# An antibody Fv against a DUF4926 domain-containing protein

The binder covers a surface of strands and neighbouring loops on a DUF4926 domain-containing protein from Eubacteriales. Aromatic and aliphatic side chains lie there among acidic ones, offering both nonpolar contact and charge pairing.

Target sequence: MYYKQVMLYAVRTPCGEDVIEGEFVGVRTKSGNEYYGILYDVGSEELKVVVVTDSDKEVSIKYSDIESLSPESKDF

Starting Fv: VH: EVQLVESGAEVKKPGSSVKVSCKASGGTSRIYSYTWVRQAPGQGLEWVGGFLNIVDRRNYAQKFQGRVTITADESTSTAYMELTSLTSEDTAVYYCARRDYKADEYSIPWGQGTLVTVSS VL: DIQLTQSPSSLSASVGDRVTITCQASQDIEGFLNWYQQKPGKAPNLLIYDASKLHTGVPSRFRGSGSGTDFTFTISSLQPEDIATYYCQQKYSSPWTFGQGTRLEIK

Predicted structure:
Amino acid sequence: MYYKQVMLYAVRTPCGEDVIEGEFVGVRTKSGNEYYGILYDVGSEELKVVVVTDSDKEVSIKYSDIESLSPESKDF
Amino acid sequence: EVQLVESGAEVKKPGSSVKVSCKASGGTSRIYSYTWVRQAPGQGLEWVGGFLNIVDRRNYAQKFQGRVTITADESTSTAYMELTSLTSEDTAVYYCARRDYKADEYSIPWGQGTLVTVSS
Amino acid sequence: DIQLTQSPSSLSASVGDRVTITCQASQDIEGFLNWYQQKPGKAPNLLIYDASKLHTGVPSRFRGSGSGTDFTFTISSLQPEDIATYYCQQKYSSPWTFGQGTRLEIK
């Protein structure tokens, strides 16, 4: 085992809160969908979450479709 | 590029147990999942169960509940599937697959499969 | 459990033909459906994920489409190396389930 430097992207919410890749998030979309899972890819136009509550489905959510995004605890 | 190598074929007697290993190389993601699927001779694919490391969550198909345990050892990058109380109906090739959750990549490598034969 | 029914169960086609395989889910699974190719004696190989997205390195002759309950897998121009059994698989809810498979042979 050795230490190594890594780069992690974060998304900044309108309130100025930074949520980093690897963190638990809750996302509500403007279309009314709600997702709880792990933020694993912060892209330029969308982010990706693996939903941890059932089947590990992976969702891509465009920033333009986000109603709210908040950091969550592991025990959500 | 993650590669998966499974343990060798096994011949087991009814009532015994088998533990199949799946060693990953090249995988570096902090968030990953393993999936175990089996295929009886001449039959289709059947999901056995899965493991998501970051929440330590395991899910098993109902027919295996109570007989299967899926574990992983991060220090050796090896997953295990143990199936107990074997019958001839458990004769199958057992595959592992791994998903590493990371930016700008979607890949699910599979192991080569482990034949488990259960016969008296 | 979500049942996936593939049609047809087997088919034969000539090199260069367009091949279509369908997968019908017993309930709405949105777009959470994968397609796998399995050649004899080999592990399954992911071709299409999330109904329509090509897995890395998969030739563009393979296509997937559909959402909800009805999904289609198409090979635009069949090649000799495409002899295999093809499976759909849902990732919408646990337990994950597979279709019964479609065996594809060359005439």

All structures and binding effects described here come from computation rather than experiment. Binder residues carry H: or L: for the heavy or light chain, target residues have no prefix, and numbering is sequential along each chain.

At the start, CDR-H2 lies against F24, I38 and V52, CDR-H3 covers Y40, D41, V50 and E58, and the light chain follows the stretch from D54 to V59. Each variant is compared with the current lead, the best design up to that point.

## H:R57L/H:A103R/L:D50G

H:R57 in CDR-H2 forms a salt bridge with D56 and a hydrogen bond to the V52 backbone. H:A103 in CDR-H3 rests on D41, and L:D50 in CDR-L2 grazes E58. Together the changes are predicted to leave binding about the same, so the starting design stays.

H:R103 gains a salt bridge with E21 and contact with Y9. However, H:L57 only brushes V52, L:G50 has no lasting contact, and L:K91 loses its salt bridge with E58. Gains and losses may cancel.

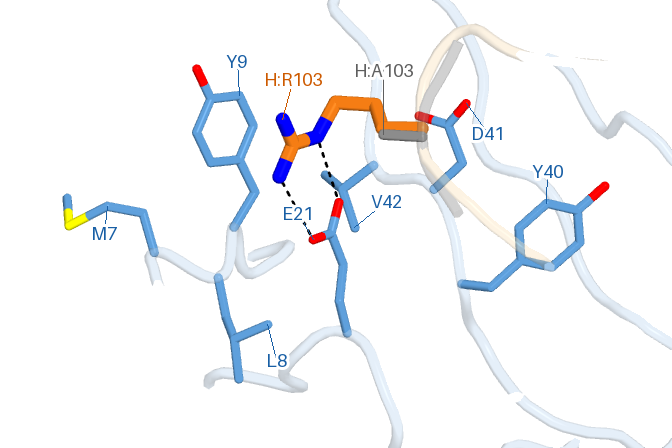
H:A103R near Y9, E21 and D41, with the old side chain gray, the new one orange and target residues blue. Here and below, any dashes link polar atoms that lie close in one sampled model; only those that persist from model to model count as bonds in the text.

## L:S93N

L:S93 in CDR-L3 lightly touches D54 and S55. Asparagine makes little difference to predicted binding and is not kept. It also skims K57, while H:D104 loses its backbone hydrogen bond to D41. The position seems too peripheral for this exchange to matter.

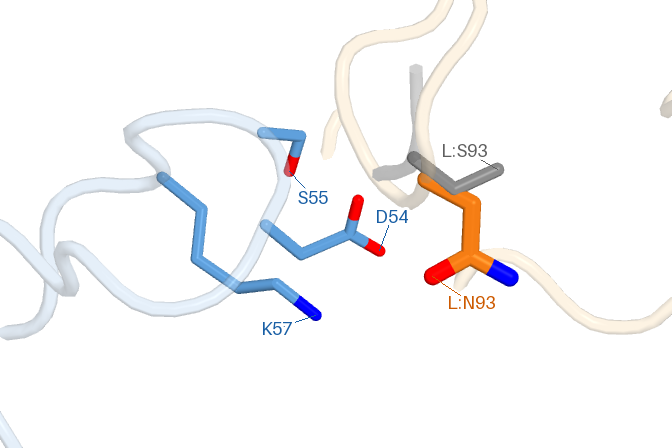
L:S93N beside D54, S55 and K57.

## H:L52F/H:A103R/L:F32Y

H:L52 in CDR-H2 lies against V52 and D56, H:A103 against D41, and L:F32 in CDR-L1 against K57 and V59. This combination is predicted to strengthen binding and becomes the current lead.

H:F52 contacts the nonpolar V50 and V52. H:R103 extends along Y9 and D41, pairs with E21 and hydrogen-bonds to the M7 backbone, while its own backbone bonds to that of Y40. L:Y32 retains K57. Elsewhere H:I54 meets F24, L:Y92 settles against K57, and the L:K91 salt bridge is lost. Better packing and charge pairing may both contribute, but this variant cannot separate them.

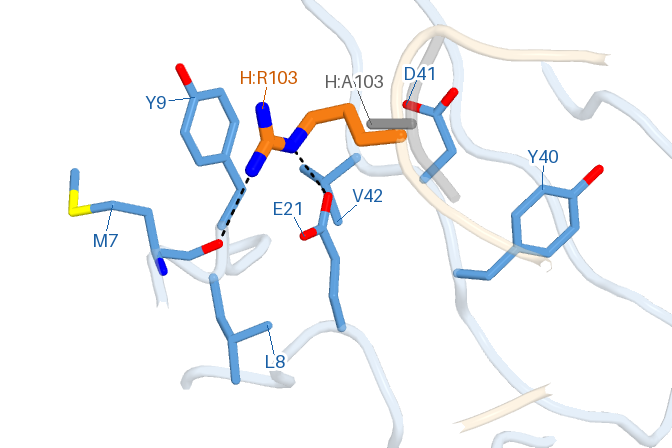
H:A103R among M7, Y9, E21, Y40 and D41.

## H:R103A

This change alone restores alanine where arginine reaches M7, Y9, E21 and D41. It is predicted to weaken binding, and arginine stays. Alanine preserves the backbone bond with Y40 and the contact with D41, so the advantage of arginine probably lies in its reach toward E21, Y9 and M7.

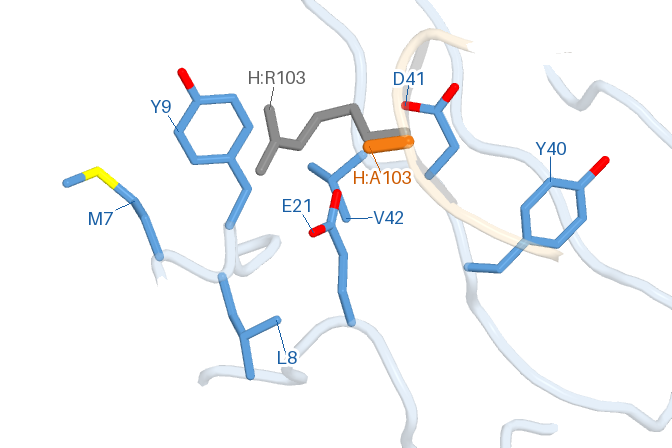
H:R103A with M7, Y9, E21, Y40 and D41.

## H:R103K

Lysine replaces the arginine paired with E21. Predicted binding is comparable, and the current lead stands. H:K103 lies along Y9, forms salt bridges with E21 and D41 and bonds to the V42 backbone, while L:K91 regains E58. A long, positive side chain appears to matter more than the particular bond to M7.

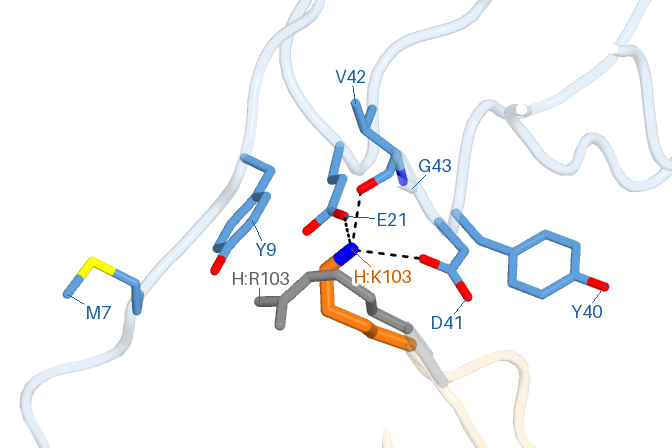
H:R103K near Y9, E21, D41 and V42.

## H:V55M

H:V55 in CDR-H2 sits against F24 and V52. Methionine is predicted to strengthen binding, and this variant takes over as the current lead. H:M55 keeps those contacts and extends to K74. Its longer, flexible side chain may fit this nonpolar patch more closely than branched valine.

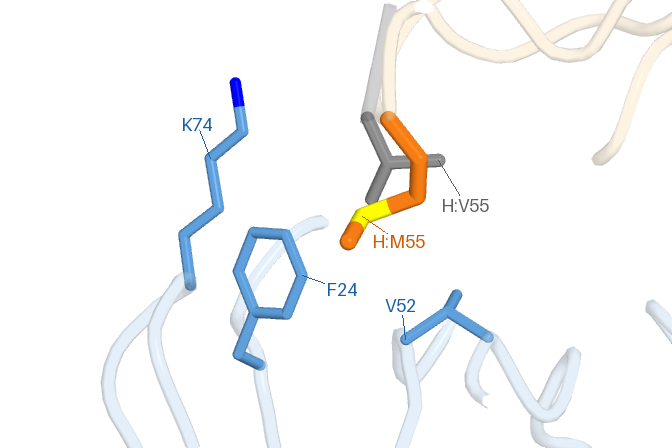
H:V55M beside F24, V52 and K74.

## H:Y101R

H:Y101 in CDR-H3 nestles against Y40, V50 and E58. With arginine there, binding is predicted to weaken greatly, and tyrosine is retained. The variant cannot be placed reliably on the target, so its contacts offer no explanation. Possibly a flexible, charged chain substitutes poorly for a ring, even with E58 nearby.

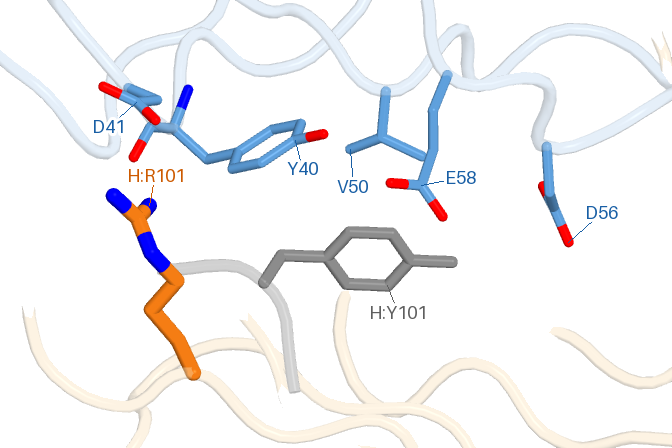
H:Y101R, laid onto the earlier design's pose, near Y40, V50 and E58.

## L:Y92F

L:Y92 in CDR-L3 leans on K57. Removing its hydroxyl has little predicted effect on binding, and the change is set aside. Phenylalanine makes the same contact, suggesting that the hydroxyl adds little.

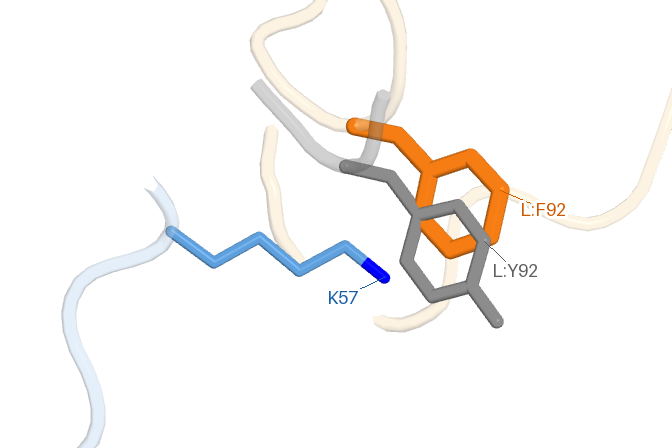
L:Y92F next to K57.

## H:R103L

Leucine takes the place of the arginine that spans Y9, E21 and D41. The change is predicted to weaken binding sharply and is dropped.

H:L103 finds no stable partner, and the binder shifts. H:K102 now pairs with E21, H:R30 bonds to the E21 backbone and H:F52 meets I38, but H:I54 loses F24 and K74, and H:D104 loses its bond to D41. A branched hydrocarbon seems ill suited to this acidic site.

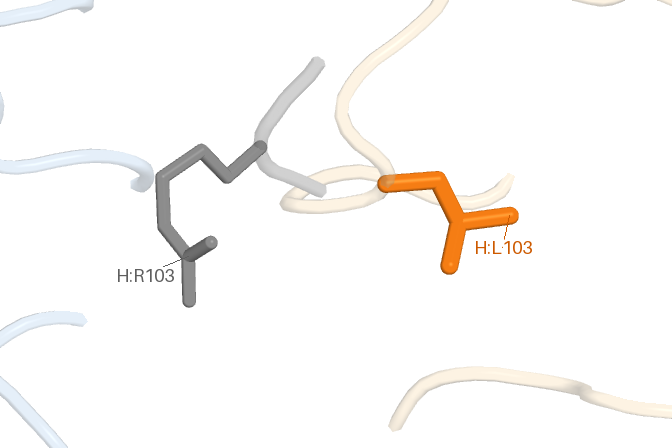
H:R103L, with the old binder laid onto the new pose and no target residue near enough to draw.

## H:R30P

In the current lead, H:R30 of CDR-H1 only brushes G22. Binding is predicted to hold steady with proline, which is not adopted. H:P30 makes no persistent contact, and L:Y32 gains a hydrogen bond to the E58 backbone. This arginine probably contributes little.

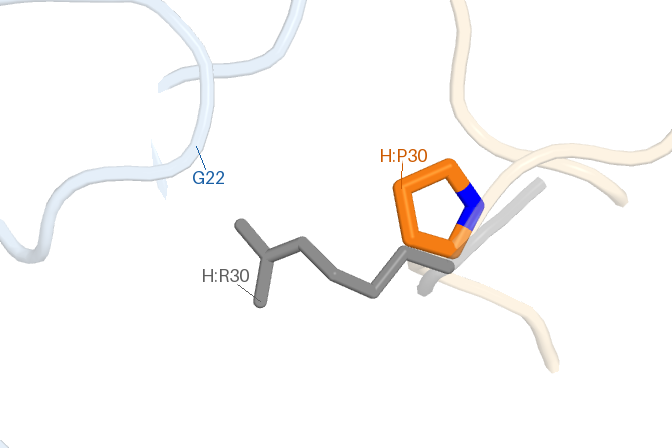
H:R30P next to G22.

## L:Y92N

A small amide replaces the L:Y92 ring that lies on K57. Predicted binding scarcely moves, and tyrosine stays. Asparagine makes only glancing contact with S55 and K57, which suggests that the ring, like its hydroxyl, is dispensable.

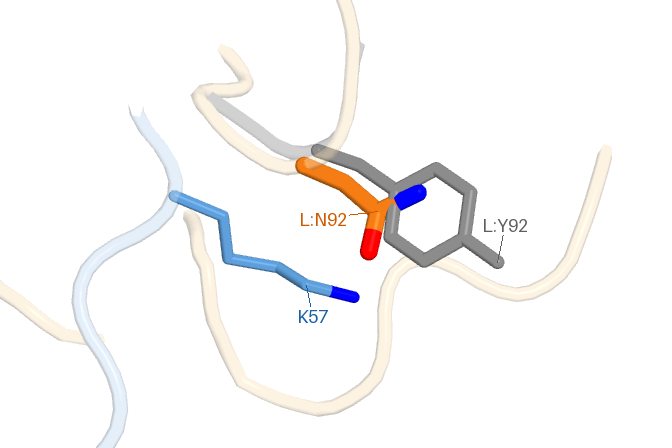
L:Y92N beside K57.

## H:D104N

H:D104 in CDR-H3 bonds to D41 through its backbone, with the negative side chains close together. Neutral asparagine is predicted to bind about equally well and is not carried forward. The backbone bond survives and the like-charge pairing disappears, so any repulsion is probably mild.

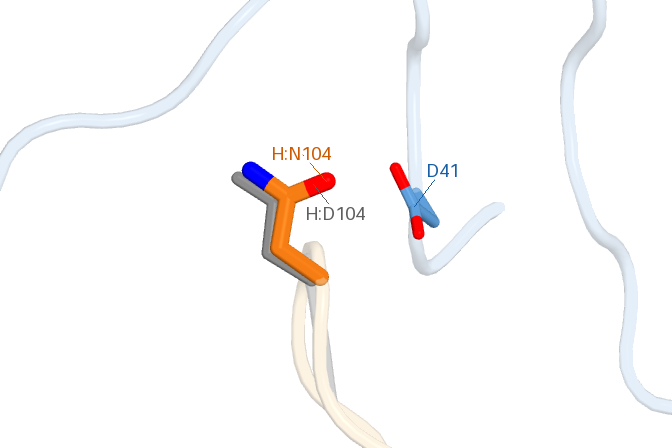
H:D104N beside D41.

## H:R103T

Threonine replaces the arginine that bonds to E21 and the backbones of M7 and Y40. A large weakening of binding is predicted, leaving the current lead in place.

H:T103 hydrogen-bonds to E21 and touches D41, and H:F52 gains I38, but the salt bridge and the contacts with M7, Y9 and Y40 are gone. A neutral hydrogen bond apparently cannot replace length and charge.

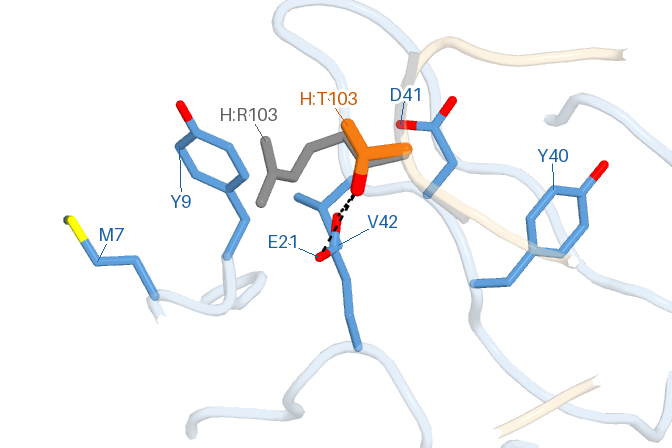
H:R103T among M7, Y9, E21, Y40 and D41.

## H:Y101L

Leucine stands in for the tyrosine lying against Y40, V50 and E58. This is predicted to weaken binding severely, and the change is discarded.

Leucine touches the same residues, so the local contacts do not explain the drop. Farther away, H:I54 leaves F24 and L:W96 leaves D56, while H:F52 gains I38. The broad, flat ring may help seat the whole binder.

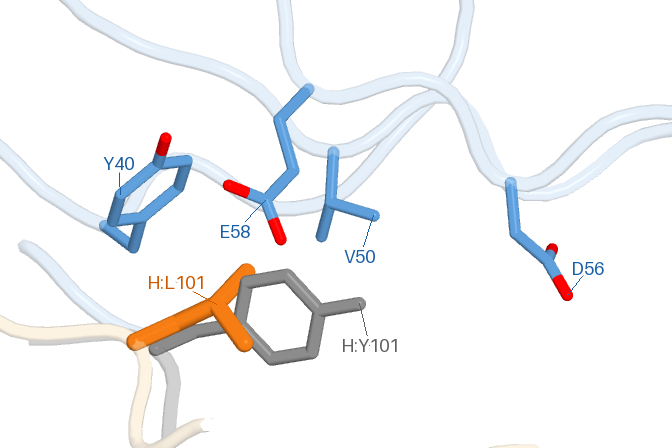
H:Y101L with Y40, V50, D56 and E58.

## L:S94Y

L:S94 in CDR-L3, whose backbone bonds to D54 in the starting design, has no consistent contact in the current lead. Tyrosine is predicted to strengthen binding and is carried forward.

L:Y94 lies over S55 and D56 and hydrogen-bonds to D56. L:Y32 gains a bond to the E58 backbone, the L:Y92 backbone bonds to K57, and H:F52 reaches I38, although L:W96 loses D56. The ring likely covers surface that serine cannot reach.

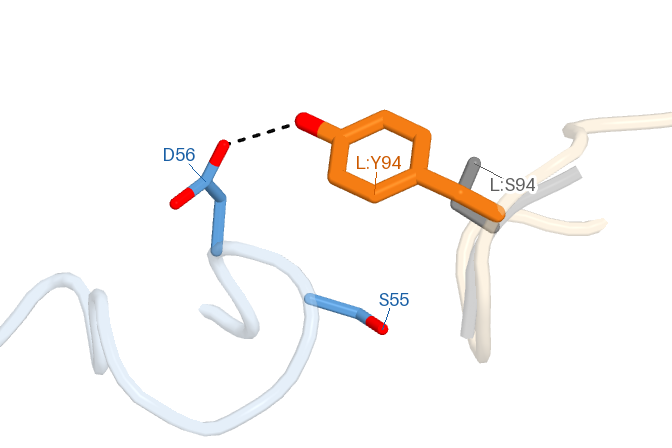
L:S94Y beside S55 and D56.

## L:Y94W

Tryptophan replaces the tyrosine that covers S55 and bonds to D56. The prediction is for similar binding, so tyrosine remains. H-bonding moves from D56 to S55, now through the backbone of L:W94, and the new ring still covers both residues. Aromatic coverage thus appears more important than the specific bond to D56.

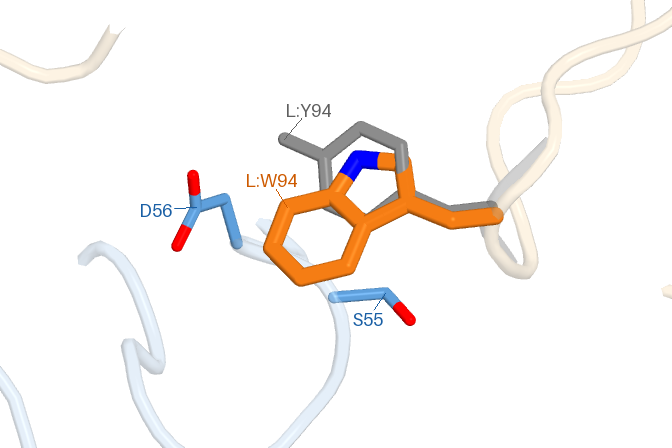
L:Y94W next to S55 and D56.

## L:Y32K

L:Y32 rests on K57 and bonds to the E58 backbone. Lysine is predicted neither to strengthen nor to weaken binding appreciably, and is not kept. It preserves the bond but gives up K57, while the L:Y94 backbone gains a bond to S55. A ring seems optional here.

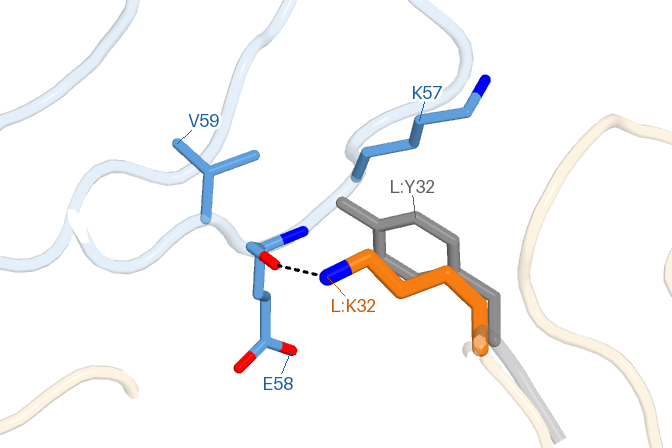
L:Y32K near K57, E58 and V59.

## H:Y101N

A short, polar side chain replaces the ring that contacts Y40, V50 and E58. The variant is predicted to bind more weakly, and the current lead holds.

H:N101 hydrogen-bonds to E21 and Y40 and lies against Y40 and D41, leaving V50 and E58. The binder shifts as well: H:I31 trades I38 for E21 and Y40, H:F52 loses I38 and V52, and H:M55 picks up I38. The new polar bonds may compensate only partly for the missing ring.

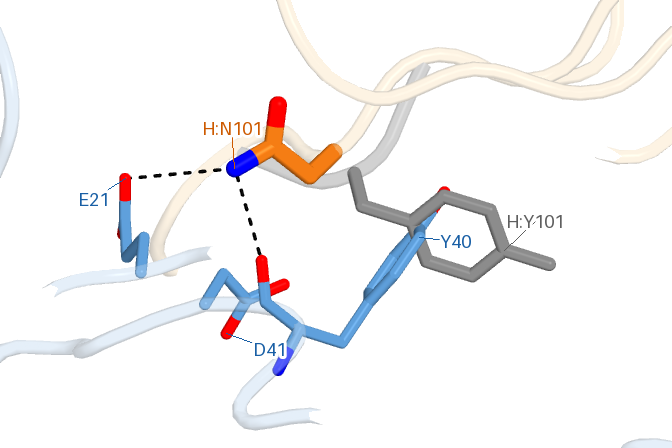
H:Y101N near E21, Y40 and D41, with the old binder laid onto the new pose.

## The final design: H:L52F/H:V55M/H:A103R/L:F32Y/L:S94Y

The best design overall is the lead established by L:S94Y. It is predicted to bind far more strongly than the starting Fv, and its interface is modelled with confidence.

Final Fv: VH: EVQLVESGAEVKKPGSSVKVSCKASGGTSRIYSYTWVRQAPGQGLEWVGGFFNIMDRRNYAQKFQGRVTITADESTSTAYMELTSLTSEDTAVYYCARRDYKRDEYSIPWGQGTLVTVSS VL: DIQLTQSPSSLSASVGDRVTITCQASQDIEGYLNWYQQKPGKAPNLLIYDASKLHTGVPSRFRGSGSGTDFTFTISSLQPEDIATYYCQQKYSYPWTFGQGTRLEIK

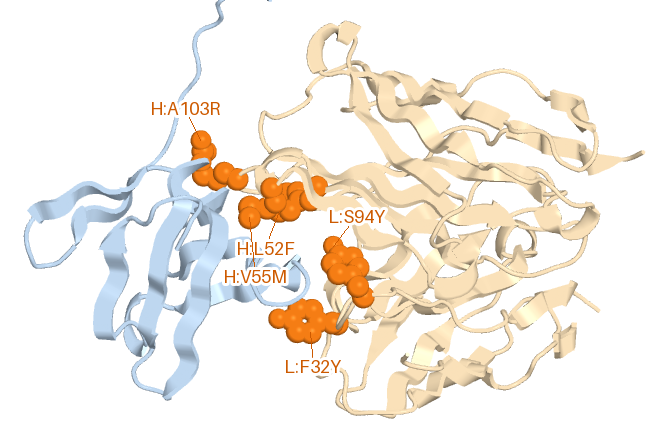
The final complex, with the target pale blue, the binder pale orange and side chains that differ from the start as orange spheres.

## What this target wants from a binder

The predictions favor a pair of anchors in CDR-H3: tyrosine at H:101, against Y40, V50 and E58, and a long, positive side chain at H:103, either arginine or lysine, reaching Y9 and E21. They also favor methionine at H:55 over F24 and V52, and a large aromatic residue, tyrosine or tryptophan, at L:94 over S55 and D56.

Around these, H:I31, H:F52 and H:I54 cover the nonpolar surface near I38, while H:R57 and H:R99 pair with D56 and E58, respectively. No variant isolates their individual worth. Positions H:30, H:104, L:32, L:92 and L:93 tolerate the replacements tried.

The predictions argue against arginine, leucine or asparagine at H:101, and against shorter, uncharged residues at H:103, particularly the branched leucine and threonine. At these anchors, neither nonpolar contact alone nor new hydrogen bonds recover the predicted binding.